# Redesigning a nanobody against the ribosomal silencing factor RsfS

The target, RsfS from Actinomycetota: MSHSSKSTDVVLEAAAAASSKKAERIEILDVSSLLVITDHFLICSGNTERQVRGISDEIERKLREERGLKPARREGERESRWIVLDFVDFVVHVFHEEERDYYDLERLWSDAPKVPFEDVWEGTDESAAAEATQAS

The starting nanobody: QVQLVESGGGLVQAGGSLRLSCAASGITFSYLHMAWYRQDPGKQRALVARINFSGSTNYDDSVKGRFTISRDNAKNTVHLQMNSLKPEDTAVYYCNAIFVPFPPHYWGQGTQVTVSS

Folding the sequences together gives this model.
């Protein structure tokens, strides 16, 4: 219960990191009622292997620096077409868009509720984002 | 505990056929994405064919039209029908599963396929 709420805050920070690297189709699935081994999936996409790696690296860097978290396991970094970062309470999936279409995790887990995420890095509000960065 | 057990490998003449089978246990099979990889001597494992949870397939270009991957969710098995075999298909073939909730690829022990000219 409180564990899930804390995990939600962290996964939203991971989603924001993915967004800062222009990840597409950022989705957060609450799988806690369907699975015992984790609470959330963060699923996002890049258009190239380089972008997939960049998204994954930024998520890892952000959570390490802001929360002292590192993934318990990581998979797929060499090919950078489907990188998995296992943070235990949530699992990050960074796909090349072609692999995402193949694995179709949203359909596989269609019974999982989605956690709302408002994407700040859509490129439509740079002046507001710049002001927020400047105020820090 | 997830186990993948392969069978069906062996020695066959060029132009012949083999059917590899992989039985999965210890996990809900309908959640698995299944694949066959092969490993040539001194090389890393390479994807041959894959089939997702709903039956969609992809193939390496070198086997398209010759190999067919299929799954039987009632029997918890995945198969690789290998037709028109060539000496270049000689390798150890590995069954692979991904249980998407996380984290690891699961691997079988491998089965040798040897194609003689």
């Amino acid at each position: 219960m409180s564990h899930s709420s804390k995990s939600t805050d962290v996964v939203l920070e991971a989603a924001a990191a993915a967004s800062s690297k222009k990840a597409e189709r950022i989705e957060i699935l609450d799988v806690s009622s369907l699975l015992v081994i984790t609470d959330h999936f963060l699923i996002c996409s890049g258009n190239t292997e380089r972008q997939v790696r960049g998204i994954s690296d930024e998520i890892e860097r952000k959570l390490r620096e802001e929360r002292g978290l590192k993934p318990a396991r990581r998979e797929g970094e060499r090919e950078s077409r489907w990188i998995v970062l296992d943070f235990v309470d949530f699992v990050v999936h960074v796909f090349h868009e072609e692999e995402r279409d193949y694995y179709d995790l949203e359909r596989l887990w269609s019974d999982a509720p989605k956690v709302p995420f408002e994407d700040v890095w859509e490129g439509t509000d740079e002046s507001a984002a710049a002001e927020a960065t400047q105020a820090s | 505990q997830v186990q993948l057990v392969e069978s069906g490998g062996g020695l066959v003449q060029a132009g012949g056929s083999l059917r590899l089978s992989c039985a999965a246990s210890g996990i809900t099979f309908s959640y698995l994405h299944m694949a066959w990889y092969r490993q040539d001597p001194g090389k890393q494992r390479a994807l041959v064919a894959r089939i997702n949870f709903s039956g969609s397939t992809n193939y390496d270009d070198s086997v398209k039209g010759r190999f067919t991957i299929s799954r039987d969710n009632a029997k918890n098995t995945v198969h690789l029908q290998m037709n028109s075999l060539k000496p270049e298909d000689t390798a150890v073939y590995y069954c692979n599963a991904i249980f998407v909730p996380f984290p690891p690829h699961y691997w079988g022990q491998g089965t040798q396929v040897t194609v003689s000219s």

Numbering is sequential along each chain, not by an antibody scheme. All structures and binding effects here are predicted by computer, and none is measured.

In the starting model, the binder's CDR1 and CDR2 face mainly the target's helical stretch from Glu99 to Leu108. CDR3 reaches across to the target's strands, which carry Phe41, Arg73, Trp82 and Val91.

## The CDR loops around target Trp82 and Leu108

Y31L+P103E likely makes a poorer binder than the starting design. Binder Leu31 still rests on target Leu108 and Trp109, as the tyrosine did. Binder Pro103 lay against target Arg73, whereas Glu103 brings a negative charge near target Glu75. Repulsion is a plausible cost, though the mutations are not separated.

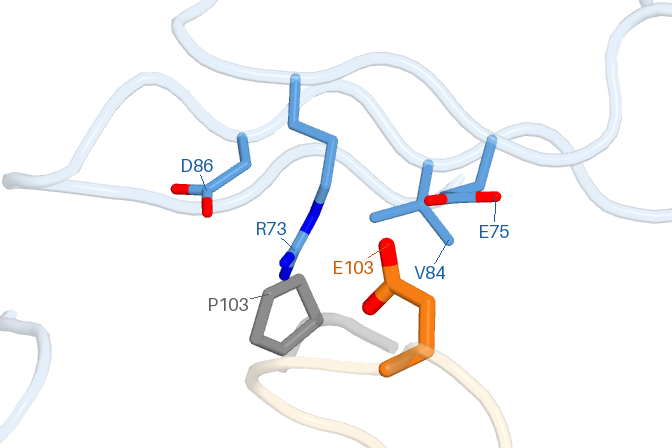
P103E beside target Arg73, Glu75, Val84 and Asp86, with the old side chain gray, the new one orange and target residues blue. In every panel, a dashed line is a polar contact in that particular model; the text counts only contacts that most of the models share.

With I98V, predicted binding is about equal to that of the starting design, which stays in place. The shorter valine keeps target Trp82 but loses Tyr103. Other contacts shift too, with little net effect.

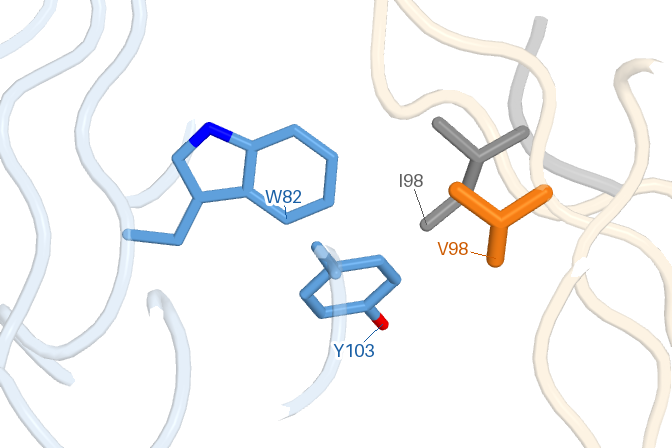
I98V beside target Trp82 and Tyr103.

The I51P+I98T variant is predicted to be severely impaired, and has no reliable bound arrangement. Binder Ile51 made a backbone hydrogen bond to target Tyr102, and proline lacks the amide hydrogen for donating such bonds. Thr98 puts a hydroxyl where isoleucine met the target's aromatic rings. Either could be responsible.

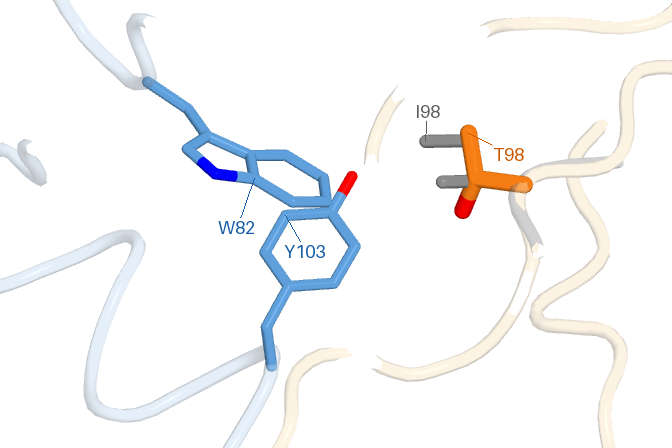
I98T, laid onto the earlier design's pose, with target Trp82 and Tyr103.

The modelled interaction benefits from F53H+V100L, which becomes the best design so far. Binder Val100 touched target Trp82 and Leu105, and the longer leucine also reaches Tyr103 and Leu108, probably filling this hydrophobic patch better. Binder His53 keeps the phenylalanine's contact with target Leu108 but loses Arg107. Nearby, binder His33 gains a hydrogen bond to target Tyr102. The credit belongs to the pair for now.

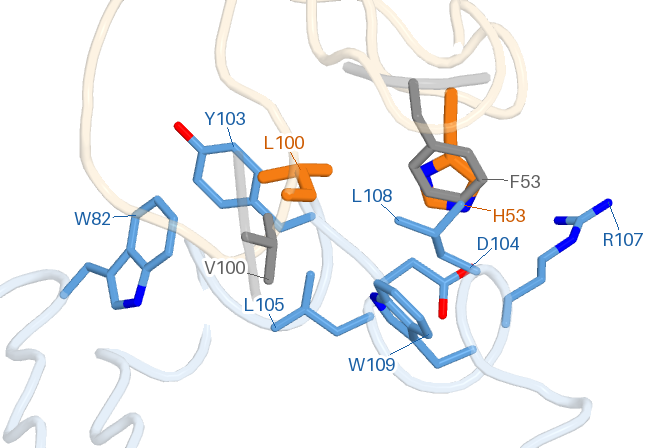
V100L and F53H with target Trp82, Tyr103, Leu105, Arg107 and Leu108.

## Binder positions 33 and 102

H33F likely gives a far poorer binder than the best design so far, with no dependable placement on the target. Binder His33 nestles against target Tyr102 and Tyr103 and hydrogen-bonds to the former. Phenylalanine keeps a ring but has no polar atoms for that bond.

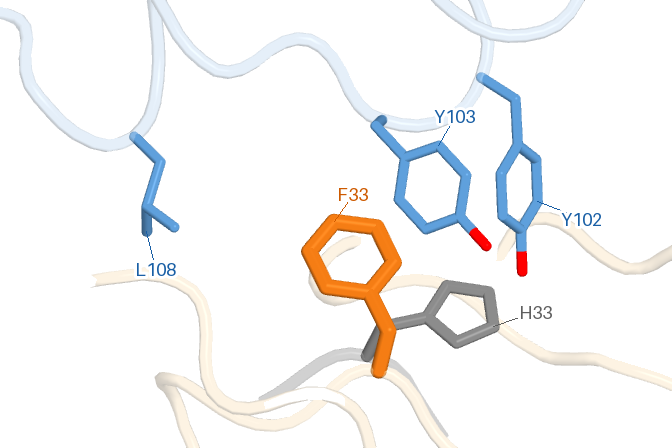
H33F near target Tyr102, Tyr103 and Leu108.

With F102L, predicted binding comes out stronger, and the mutation is carried forward. Binder Phe102 leaned on target Ile37, while leucine settles against Asp86 and Val91. Binder Asn52 also gains packing on target Tyr103 and a hydrogen bond to its backbone. The smaller side chain may let the whole binder seat differently.

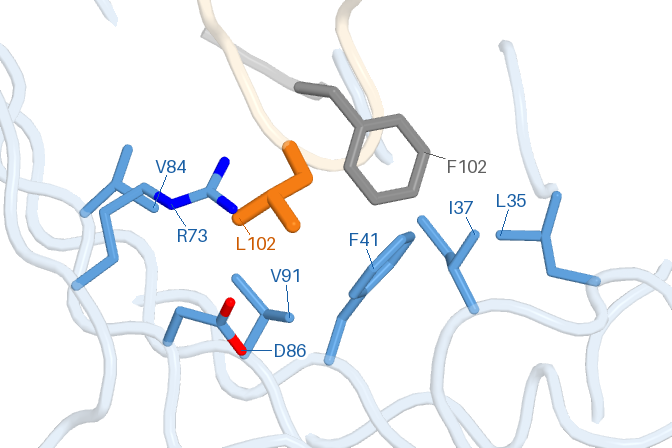
F102L among target Ile37, Arg73, Val84, Asp86 and Val91.

Binding is computed to be heavily impaired in the H33T variant. Binder Thr33 still touches target Tyr103 but loses both packing and hydrogen bonding with Tyr102, and binder Asn52 lets go of target Tyr103. Taken with H33F, this suggests the position needs histidine's combination of reach and polarity.

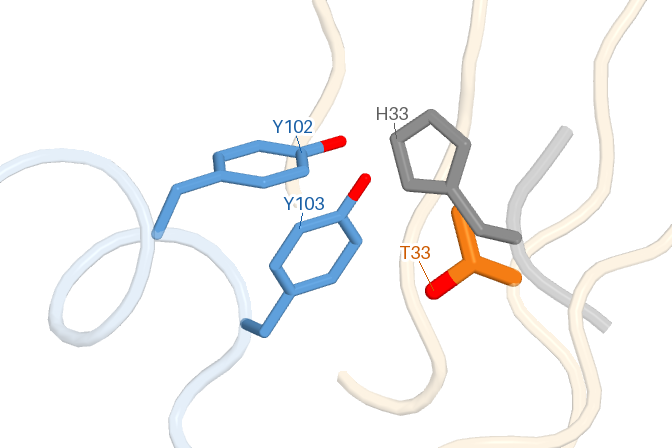
H33T beside target Tyr102 and Tyr103.

## CDR1, CDR2 and the target's helical side

The predicted interaction suffers with S54Y. Binder Ser54 only grazed target Arg107, whereas tyrosine lies against it and hydrogen-bonds to the backbone of Arg107 and Leu108. However, binder Asn52 and His53 lose their hydrogen bonds to the backbone of target Tyr103. The bulky ring seems to gain its contacts at its neighbors' expense.

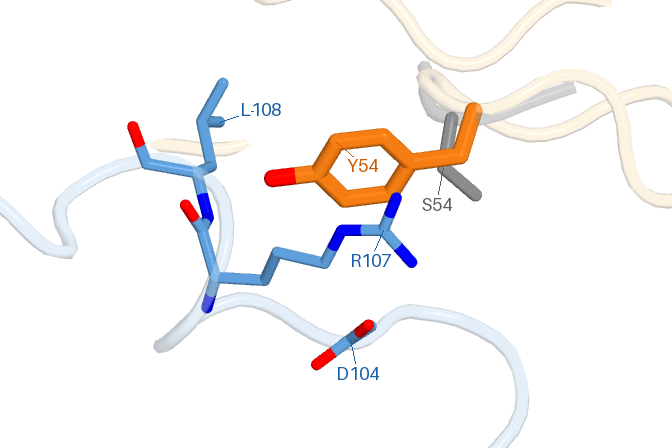
S54Y with target Asp104, Arg107 and Leu108.

H33F, now in the design carrying Leu102, is again likely a much poorer binder. No trustworthy complex emerges, consistent with a need for the hydrogen bond from binder His33 to target Tyr102.

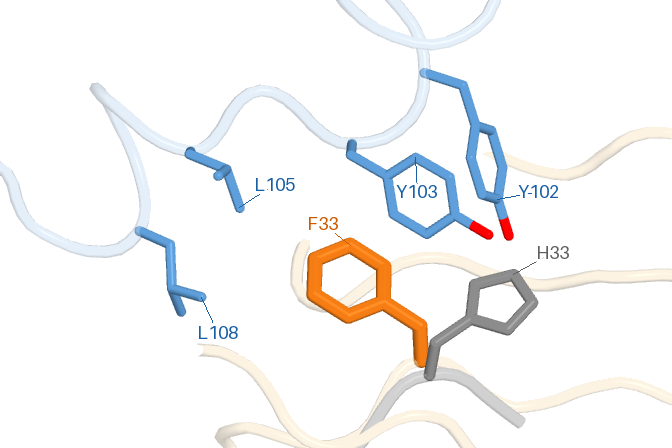
H33F with target Tyr102, Tyr103, Leu105 and Leu108.

With R50K+I98L, predicted binding is far weaker than for the best design so far, and the binder's position becomes uncertain. Binder Arg50 formed a salt bridge with target Glu99 and lay against Tyr102. Lysine keeps the charge but lacks arginine's flat guanidinium group, while Leu98 moves the branch point of a side chain that met target Trp82. Both mutations look conservative, and their effects cannot be told apart.

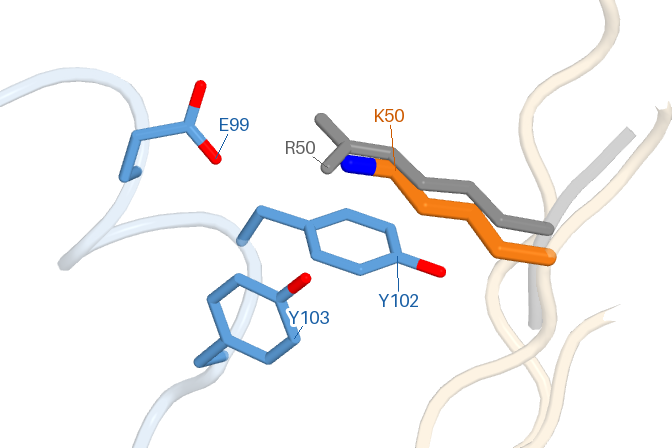
R50K near target Glu99, Tyr102 and Tyr103.

The Y31T variant is expected to bind far more weakly, and the model cannot place it with confidence. Binder Tyr31 covered target Leu35, Leu108 and Trp109. Threonine is probably too short and polar to span this hydrophobic surface.

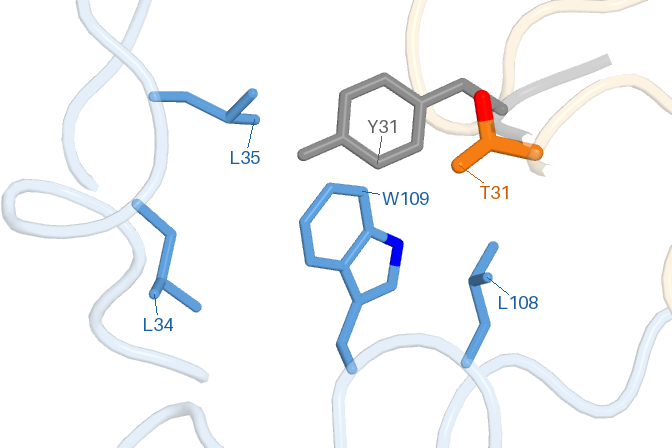
Y31T facing target Leu34, Leu35, Leu108 and Trp109.

## CDR3 on the strands, and the neighboring loops

The modelled interaction benefits from P103G, which joins the best design so far. Binder Pro103 sat on target Trp82 and Val84, which glycine merely brushes. Yet binder Leu102 gains a backbone hydrogen bond to target Arg73, and binder Ile98 regains target Tyr103, although binder Ile51 loses its bond to target Tyr102. Glycine's flexibility may let CDR3 settle more favorably.

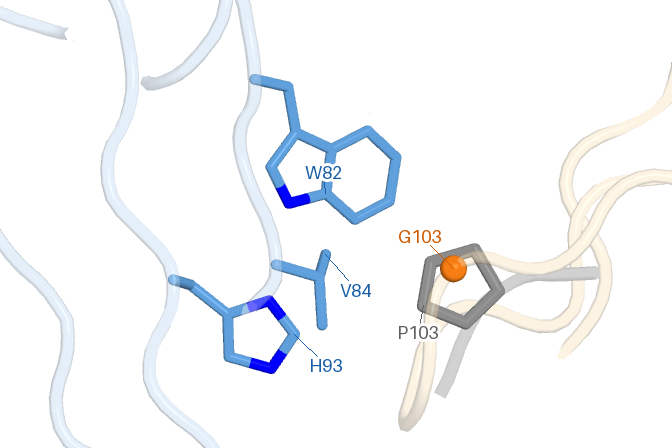
P103G beside target Trp82, Val84 and His93.

Y31S+R50K likely makes a far poorer binder, with no convincing bound model. Serine removes the binder ring that covered target Leu35, Leu108 and Trp109, and lysine replaces the arginine paired with target Glu99. Since Y31T alone does comparable predicted damage, this says little about lysine itself.

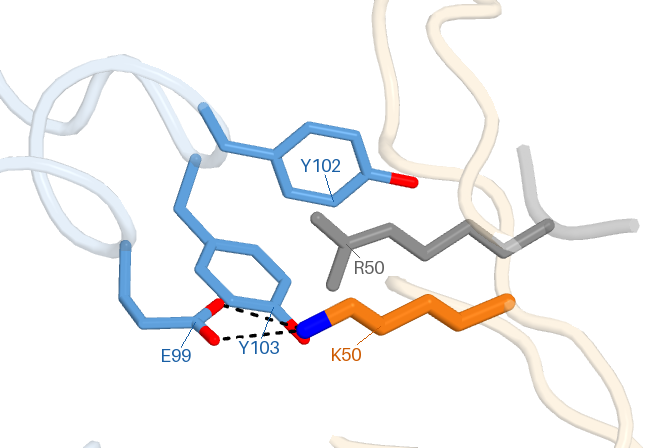
R50K with target Glu99, Tyr102 and Tyr103.

With L102Y+P104V, predicted binding roughly matches the best design so far, and neither mutation is kept. The binder's new tyrosine retains target Ile37 and Val91, adds packing on Arg73 and Asp86, and hydrogen-bonds to the Ile37 backbone, but the backbone bond to Arg73 is gone. Binder Val104 presses on target Arg73 and Glu75, which proline scarcely reached. The gains and the loss may cancel.

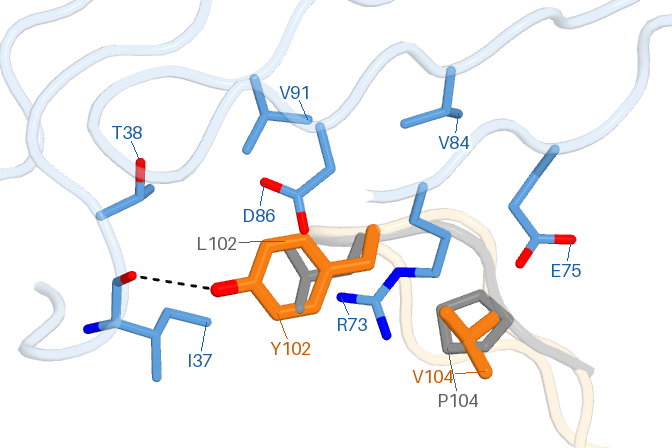
L102Y and P104V with target Ile37, Arg73, Glu75, Asp86 and Val91.

Predicted binding is severely impaired for S54G+L102P, whose placement is unreliable. Binder Ser54 had little contact to lose, whereas binder Leu102 engaged target Ile37, Val91 and Arg73. Proline shortens that side chain and constrains the backbone, making it the likelier cause, though it is not tested alone.

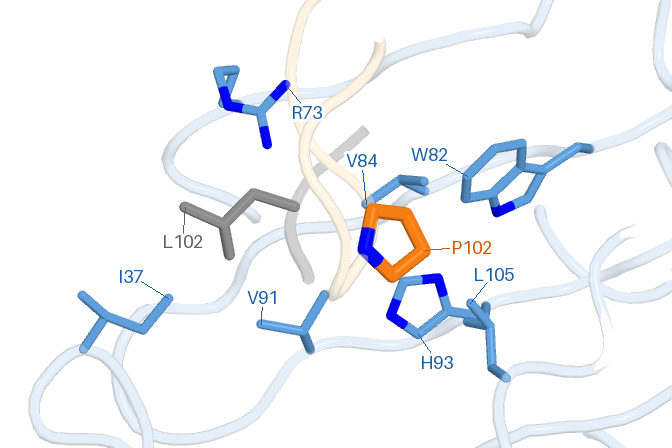
L102P, laid onto the earlier design's pose, with target Ile37, Arg73, Trp82 and Val91.

## The hydrophobic contacts of CDR1 and CDR3

The computed interaction suffers greatly with L100V, a return to the starting residue. Binder Val100 keeps target Leu105 and Leu108 but loses Trp82 and Tyr103, and binder His33 no longer holds target Tyr102. This isolates the value of leucine in the present design and suggests it contributed to the earlier F53H+V100L gain.

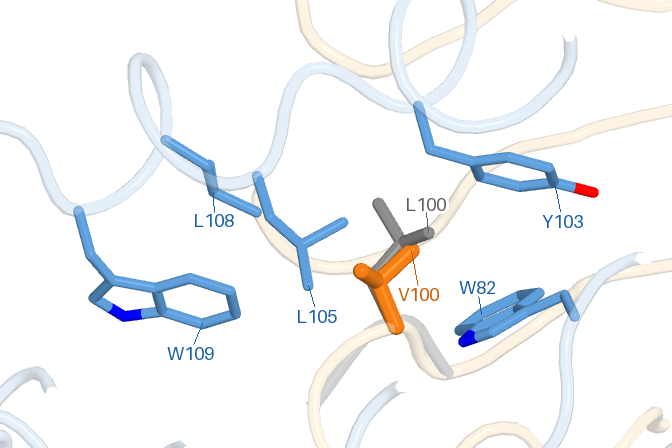
L100V among target Trp82, Tyr103, Leu105, Leu108 and Trp109.

Y31H is likely a far poorer binder than the best design so far, and its binding mode is unresolved. Histidine offers a ring, but one smaller and more polar than tyrosine's. Of the replacements at binder position 31, only leucine visibly stays on target Leu108 and Trp109, which points to a need for hydrophobic bulk.

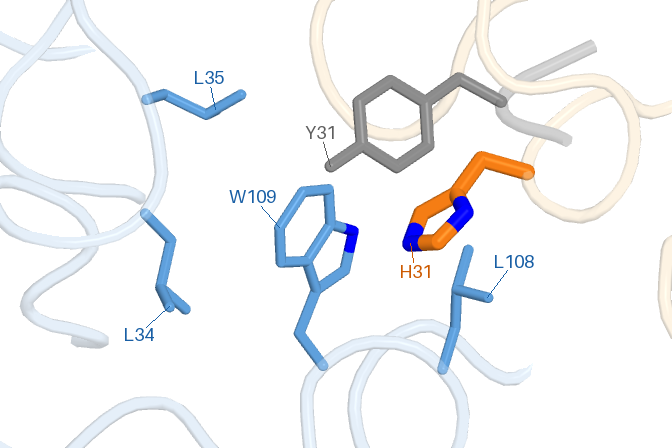
Y31H facing target Leu34, Leu35, Leu108 and Trp109.

With I98V, predicted binding now comes out far weaker. As before, binder Val98 keeps target Trp82 and loses Tyr103. This time binder Asn52 also loses target Tyr103, and binder His53 loses target Arg107. A mutation that is neutral in the starting design can become costly, perhaps because the remodelled interface depends more on that tyrosine.

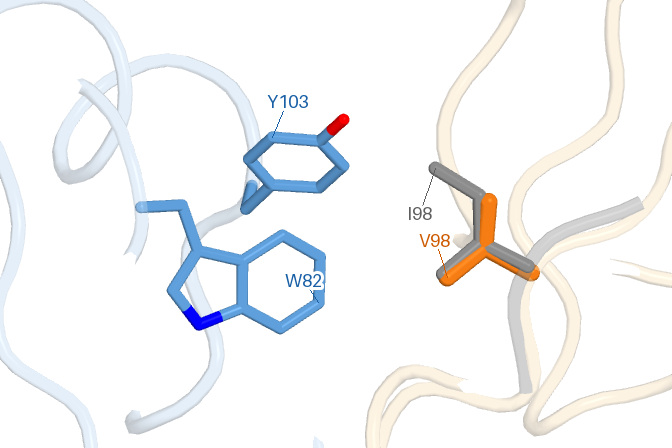
I98V with target Trp82 and Tyr103.

## What the target wants

The best design overall carries F53H+V100L+F102L+P103G. It is predicted to bind far better than the start, with a confidently modelled interface.

Its sequence: QVQLVESGGGLVQAGGSLRLSCAASGITFSYLHMAWYRQDPGKQRALVARINHSGSTNYDDSVKGRFTISRDNAKNTVHLQMNSLKPEDTAVYYCNAIFLPLGPHYWGQGTQVTVSS

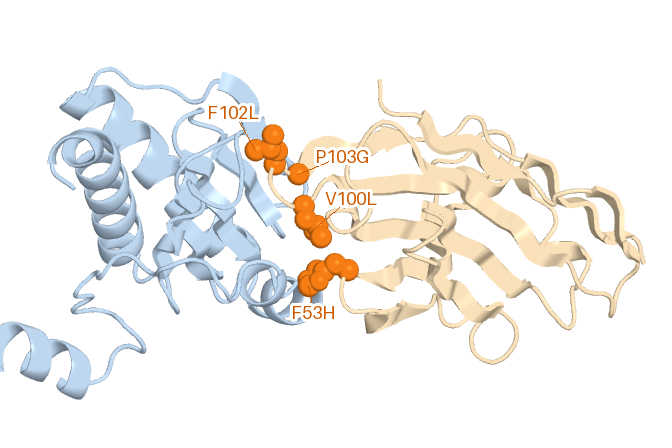
The whole final complex, with the target pale blue, the binder pale orange and the side chains that differ from the start as orange spheres.

Around target Tyr102 and Tyr103, the predictions favor polar groups that also pack: binder His33 and Asn52, with His53 bonding to the target backbone alongside. Binder Arg50 supplies the salt bridge to target Glu99 and is safest kept, although lysine is never tested alone.

On the hydrophobic surface, they favor a large side chain, preferably tyrosine, at binder position 31 over target Leu35, Leu108 and Trp109. Binder Ile98 and Leu100 both have the reach to join target Trp82 and Tyr103. At the strands, binder Pro101 meets target Phe41, leucine at binder position 102 suits target Ile37 and Val91, and flexible glycine is preferred at binder position 103.

The predictions argue against small or more polar residues at binder position 31, replacing His33, shortening 98 or 100, and a bulky ring at 54. More tentatively, because these changes come only in pairs, they disfavor proline at binder positions 51 and 102 and a negative charge near target Glu75.